# Side-chain swaps in a minibinder against a diguanylate cyclase

The target is a diguanylate cyclase from Pseudomonadota: MPNLFQQLAAYNAWANARLYEAALALPEELYFADTGVFFRSLHGTLNHLLLTDRLWLTRLTGVGQQPKRLDEILYRDRRELTLARLAEDARLIALVSGYDEEALARPHAYQTTSGKPQEQPLSDILLHLFNHQTHHRGQAHACLSILTRQEPPSLDLLVMQRGLPPPDLAERLGSSTPA

The starting binder is: MLKKLTKEQRQLILAEFAQSFIDYYREKTGGKSVSDEEFKKIFEDFLDKNKDEIEAFLKYLQQ

A model of the two together, with the target as the first chain:
């Protein structure tokens, strides 16, 4: 039986796939437009979401490097960003699948971006990670509404639970017919 | 051979393919922005160069 965090990792990937499909369908000028959200644009928001997941994976695994700024643009090309998102979501699912209840309860030590030592139960760290994703994913979802004046694809967890499959982003990128 | 991949192993393989393509794409473009047509061509070239590994993995997923 999958634990709560395995379900949250699956949802995170499902929601990102739907969000990124809609984002890729936008004309480039709309995708990069400043909508006034916290990270300015849809592109900025999606980069932040990827950046923070990489930051937490580095803290949890000890591999990788921490960013200097939380608003850094990791990928200027939205197609590269999409592939990086797919890779990161797969890594999150793999990571979480290896944790049992004992591991989730165990304290994990890490350093903040400023180098301050912290220690928290692994479950608290994962809860923050997925909650933070949902928070900023909501901002990206709002960008779609603002930019298109239409209802964006639903990101409700219930829709995934009722069996709607995610889009195939790799096949979408292999298609030469952007909007 | 690949008939008994765990969910974890499948995810790690997907991540590796995606990362490998990102590296290939940057090598081919020198980090420059390219048209959607050129992107598709580079993507198809990558798939062709990695055909055996991709076909093996896809056969597993179809089971």
């Amino acid at each position: 039986m999958p634990n709560l965090f395995q379900q949250l990792a699956a949802y995170n990937a499902w929601a990102n796939a739907r969000l990124y499909e809609a984002a890729l369908a936008l004309p480039e000028e709309l995708y990069f437009a400043d909508t006034g959200v916290f990270f300015r644009s849809l592109h900025g928001t999606l980069n932040h979401l990827l950046l923070t997941d990489r930051l937490w994976l580095t803290r949890l695994t000890g591999v990788g490097q921490q960013p200097k700024r939380l608003d850094e643009i990791l990928y200027r090309d939205r197609r590269e960003l999409t592939l990086a998102r797919l890779a990161e979501d797969a890594r999150l699912i793999a990571l979480v699948s290896g944790y049992d209840e004992e591991a989730l309860a165990r304290p994990h030590a890490y350093q903040t971006t400023s180098g301050k030592p912290q220690e928290q139960p692994l479950s608290d760290i994962l809860l923050h990670l997925f909650n933070h994703q949902t928070h900023h994913r909501g901002q990206a979802h709002a960008c779609l509404s603002i930019l298109t004046r239409q209802e964006p694809p639903s990101l409700d967890l219930l829709v995934m639970q009722r069996g709607l499959p995610p889009p195939d982003l790799a096949e979408r990128l292999g298609s030469s017919t952007p909007a | 051979m690949l008939k008994k991949l765990t969910k974890e192993q499948r995810q790690l393989i997907l991540a590796e393919f995606a990362q490998s393509f990102i590296d290939y794409y940057r090598e081919k473009t020198g980090g420059k922005s390219v048209s959607d047509e050129e992107f598709k061509k580079i993507f198809e070239d990558f798939l062709d160069k990695n055909k055996d590994e991709i076909e093996a993995f896809l056969k597993y997923l179809q089971q």

Every effect described here is judged from a predicted complex, so structures and outcomes alike are computed, not measured.

1. The first design makes the swaps E8->F, L12->H and F21->L in the binder's first helix. Predicted binding is greatly reduced, and the starting design stays. F8 lies against target A94 as E8 did, but H12 loses the leucine's contact with that alanine. L21 still meets target L83 with a smaller side chain. Thinner hydrophobic packing may explain the drop.

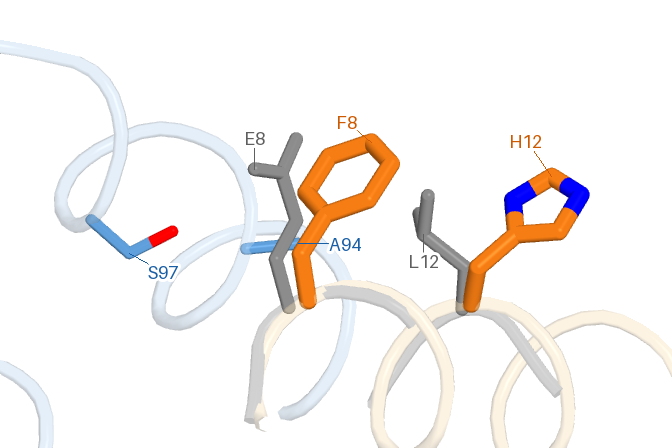
E8->F and L12->H near target A94 and S97, with old side chains in gray, new ones in orange and target residues in blue. Each close-up shows one of several predicted models, with close polar atoms joined by dashes; the text counts only contacts that most of the models share.

2. K40->R and E44->H go into the second helix. Predicted binding is improved, making this the best design so far. R40 keeps the lysine's contact with target G174 and touches S175 in place of S176. E44 had no stable contact, whereas H44 rests on G174 and hydrogen-bonds to its backbone. Glycine leaves its backbone accessible, so this bond plausibly helps, although neither swap is tested alone.

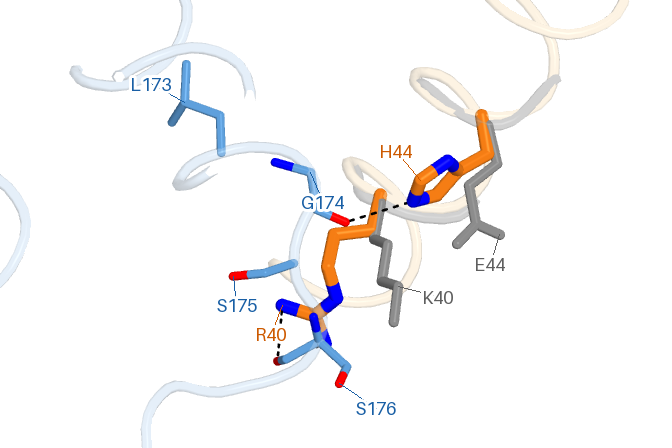
K40->R and E44->H beside target L173, G174, S175 and S176.

3. With E8->M in the first helix and D36->Y in the second, the design scores far below design 2 and is dropped. It has no reliable modelled pose. E8 only grazed the target, while D36 formed a salt bridge with target R79. Tyrosine cannot supply that negative charge, making it the likelier culprit.

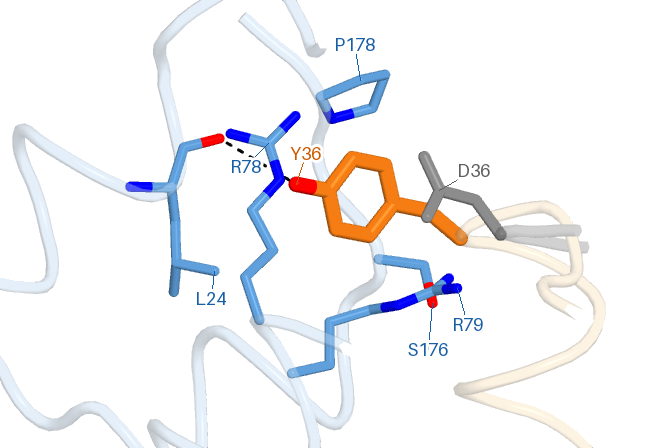
D36->Y with target R78, R79 and S176 among the surrounding residues.

4. The next design combines A15->Y, Y25->F, R26->P and R40->H. Predicted binding is reduced, so design 2 stays. The binder shifts: Y15 meets target L86 and A90 where A15 met A87 and R91, and H40 bonds to the backbone of G174. Without the tyrosine hydroxyl, F25 loses the hydrogen bonds to target D77 and R79. P26 gives up the salt bridge to target E80 and may distort the helix.

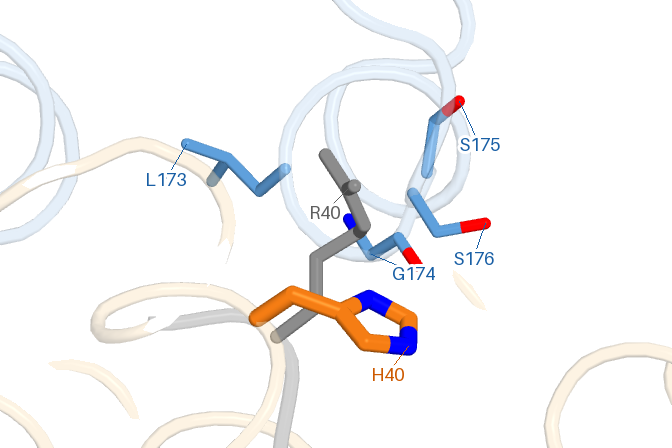
R40->H next to target L173, G174, S175 and S176.

5. E8->Q, V34->T and R40->G leave predicted binding essentially unchanged, and none is kept. Q8 has no steady partner, and G40 only brushes the target around G174. In the binder's loop, T34 retains the hydrogen bond to target R79, which uses the backbone and so need not depend on valine. The pose shifts and binder R10 gains a salt bridge to target D168, perhaps offsetting lost packing.

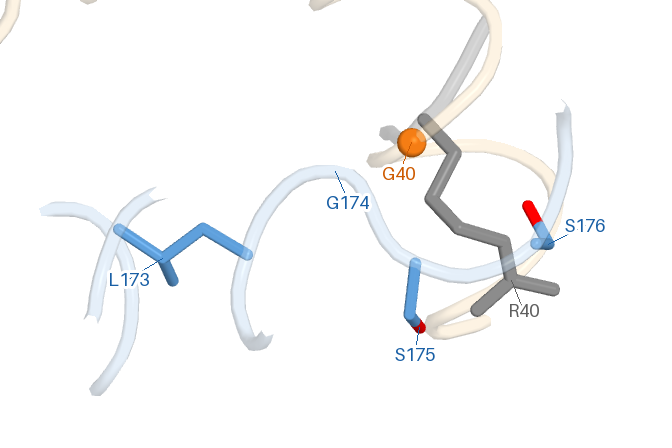
R40->G alongside target L173, G174, S175 and S176.

6. A design carrying A18->G, F43->L and H44->E scores far below the best design so far and is discarded. G18 loses the alanine's contact with target A87. L43 and E44 barely reach target G174, where both old rings packed and H44 made a hydrogen bond. The pose moves here too, and R10 again pairs with D168, so that bridge alone does not ensure a gain.

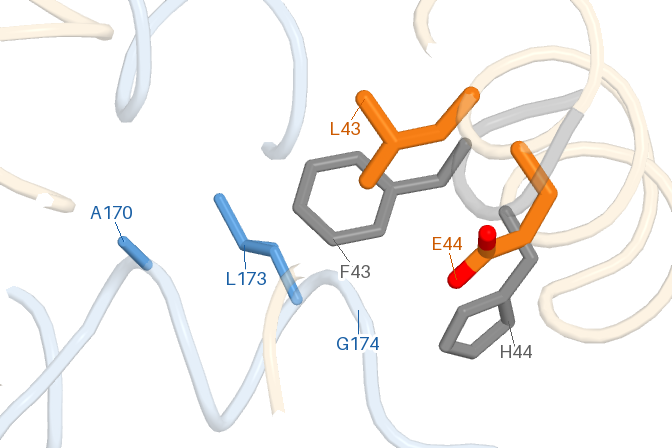
F43->L and H44->E near target A170, L173 and G174.

7. After Q11->M and F43->L, predicted binding is about the same, and design 2 remains the base. In the first helix, M11 covers target A90, I93 and A94 just as glutamine did. L43 only skims the target around G174, which suggests that the phenylalanine's packing there is dispensable.

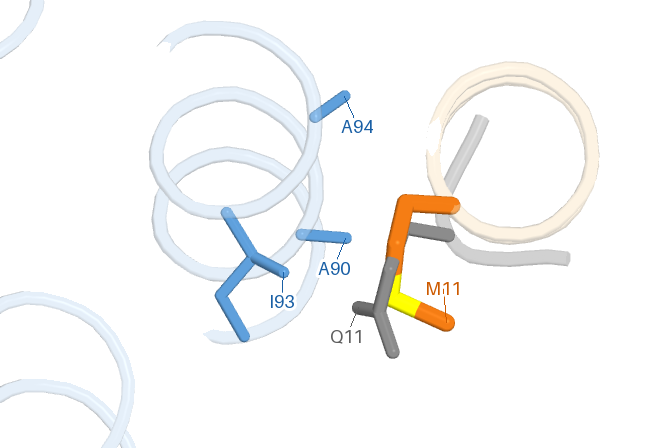
Q11->M against target A90, I93 and A94.

8. This design brings together A15->R, Q19->Y, F21->A and F39->Y. It scores below design 2 and is set aside. R15 touches target A90 instead of A87 and R91. Q19 hardly reached the target, but Y19 packs on A84 and A87 and hydrogen-bonds to R54 and E88. Y39 bonds to target D77 but leaves L173, and A21 nearly loses target L83. The new hydrogen bonds may not repay the lost cover on these two leucines.

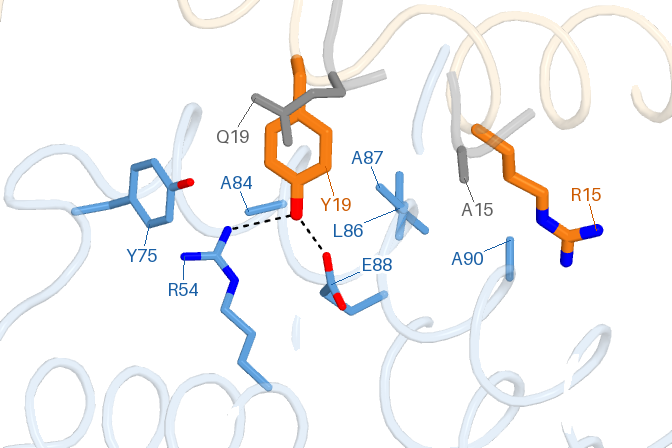
Q19->Y and A15->R with target R54, A84, A87, E88 and A90.

9. The swaps are K7->S, A18->G and Q19->L in the first helix, with D52->P in the second. Predicted binding is improved, and all four pass into the new best design so far. Binder Q11 and L12 leave target A90, I93 and A94 as the pose shifts. S7 now touches target D168, R10 forms a salt bridge with it, and Q11 bonds to the backbone of P167. G18 gives up target A87, while L19 packs on both A84 and A87, a good nonpolar match that may support the new pose. Position 52 makes no lasting contact before or after. Since G18 is tolerated here, it looks less likely to be the sole cause of design 6's drop.

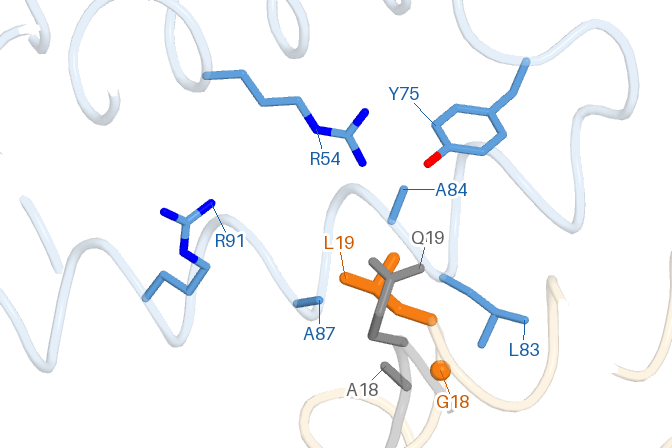
Q19->L and A18->G near target L83, A84, A87 and R91.

10. Q11->M, Y25->K and F43->L give a design that scores above design 9 and replaces it as the best design so far. M11 gives up glutamine's hydrogen bonds to the target backbone, but stays on D168 and L169 and adds L86, a suitable partner for its nonpolar chain. K25 trades the tyrosine's hydrogen bonds for salt bridges to target D77 and E80. Position 43 contributes little contact either way. Design 7 gained nothing from the same swaps at 11 and 43, which points toward K25, but M11 now faces a different surface and may also help.

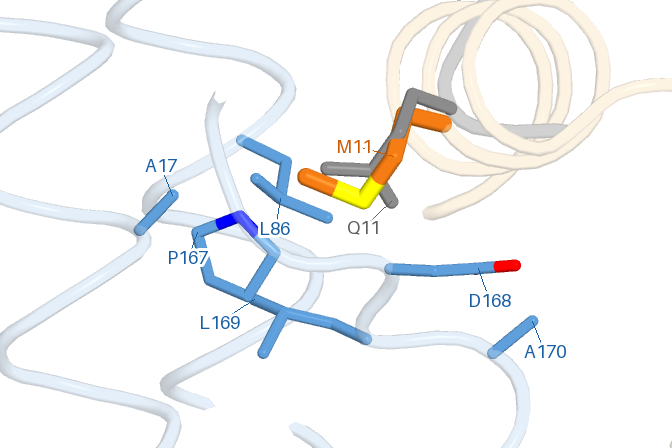
Q11->M among target L86, P167, D168 and L169.

11. With L19->I, D36->Y and F39->M, predicted binding is sharply reduced, and design 10 stays. No dependable pose emerges, so only the old contacts offer clues. L19 covered target A84 and A87, D36 paired with R79, and F39 lay against R79 and L173. As in design 3, losing the aspartate's charge is a suspect.

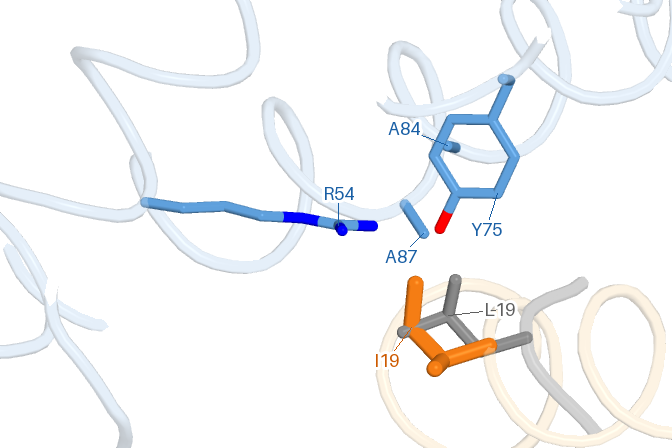
L19->I near target R54, Y75, A84 and A87.

12. L14->V and I22->H in the first helix accompany V34->S in the loop. The design scores far below design 10 and is not kept. V14 holds target L83 and L86 but exchanges A170 for A87. H22 gains a hydrogen bond to target E80 and loses L83, while S34 keeps the backbone bond to R79 and adds one to D77. Binder S7 and M11 both leave target D168, and M11 also leaves L169. Extra hydrogen bonds again seem a poor trade for packing.

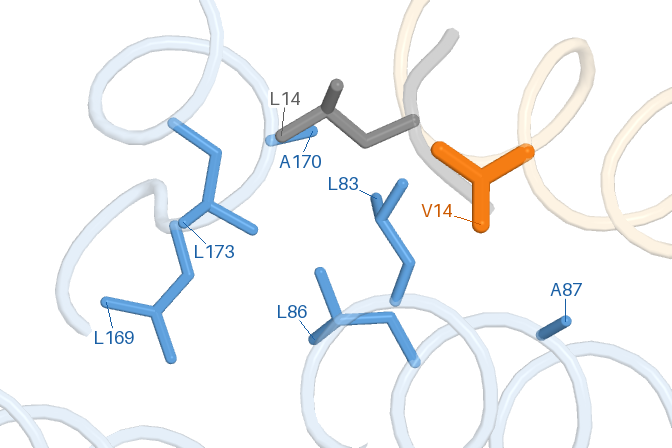
L14->V with target L83, L86, A87 and A170.

13. For R10->K, K25->P and F39->L, predicted binding is heavily reduced, leaving design 10 in place. The new contacts are uncertain because no convincing pose is found. K10 preserves the charge that paired with target D168, but P25 cannot bridge to D77 and E80 and may bend the helix. L39 removes the ring that rested on target R79 and L173.

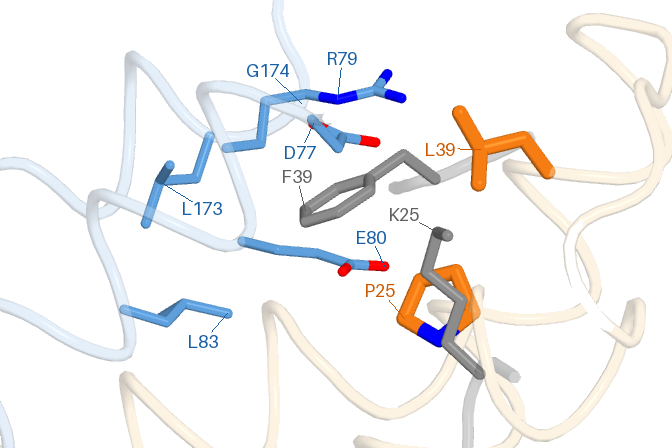
F39->L and K25->P, laid onto the earlier design's pose, near target D77, R79, E80 and L173.

14. A design with L14->R, L19->R, S35->D and E37->R scores far below the best design so far and is dropped. It too lacks a trustworthy pose. The two leucines covered target L83, L86, A170, A84 and A87, nonpolar residues that probably suit arginine poorly. S35 bonded to target R79 through the backbone, and E37 had no steady contact.

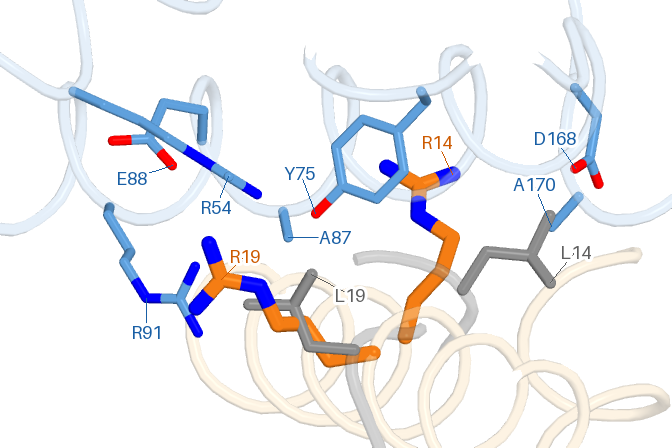
L14->R and L19->R with target R54, A87, R91, D168 and A170.

15. The swaps A15->N, D36->L and F39->Y leave predicted binding greatly reduced, and design 10 is retained. The model gives no firm placement. N15 puts a polar group where alanine met target L86, and Y39 adds a hydroxyl to the ring that lay on R79 and L173. L36 cannot form the salt bridge to R79, echoing both designs with tyrosine there.

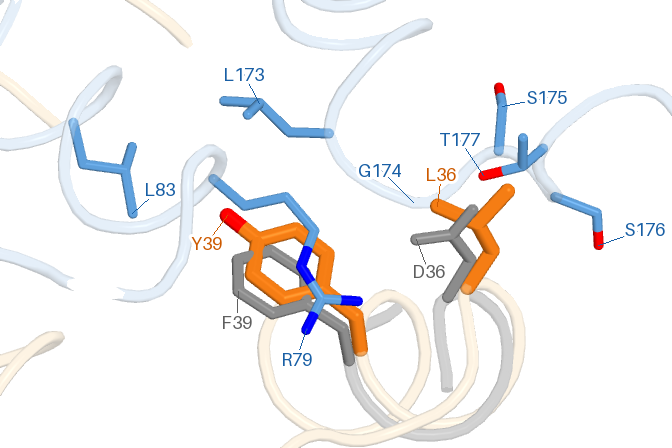
D36->L and F39->Y, laid onto the earlier design's pose, near target R79, L83, L173 and G174.

Design 10 is the best overall, with a confidently predicted interface and predicted binding far above the start. It carries K7->S, Q11->M, A18->G, Q19->L, Y25->K, K40->R, F43->L, E44->H and D52->P.

Its sequence is: MLKKLTSEQRMLILAEFGLSFIDYKREKTGGKSVSDEEFRKILHDFLDKNKPEIEAFLKYLQQ

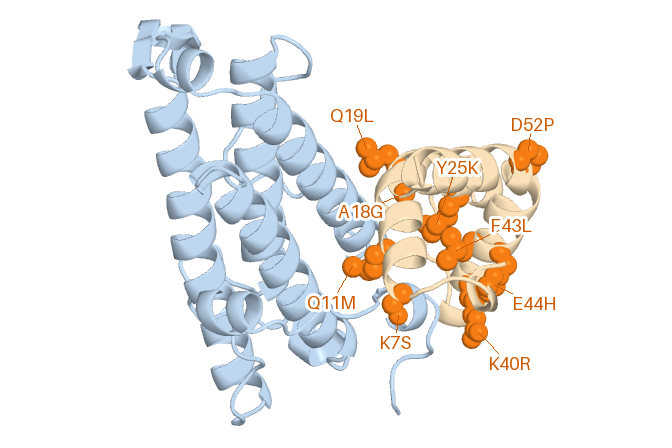
The whole final complex, with the target in pale blue, the binder in pale orange and side chains that differ from the start as orange spheres.

The predictions favor a nonpolar face on the binder's first helix. M11, L14, A15, L19, F21 and I22 together cover target L83, A84, L86, A87, L169 and A170. Charged and polar partners flank this face: binder S7 and R10 engage target D168 at one end, while K25 pairs with D77 and E80, and R26 with E80, at the other.

Around target R79, the predictions favor backbone hydrogen bonds from binder positions 34 and 35, a negative charge at 36, and phenylalanine at 39, which also reaches L173. Every design that replaces D36 loses a reliable pose, and every design that replaces F39 scores lower, though always with other swaps present. Positions 18, 40 and 43 appear more forgiving.

The changes to avoid, on these predictions, are removing the charge at 36, placing proline at 25 or 26, shrinking L14 or F21, and putting polar side chains on the nonpolar face at 14, 15 or 22.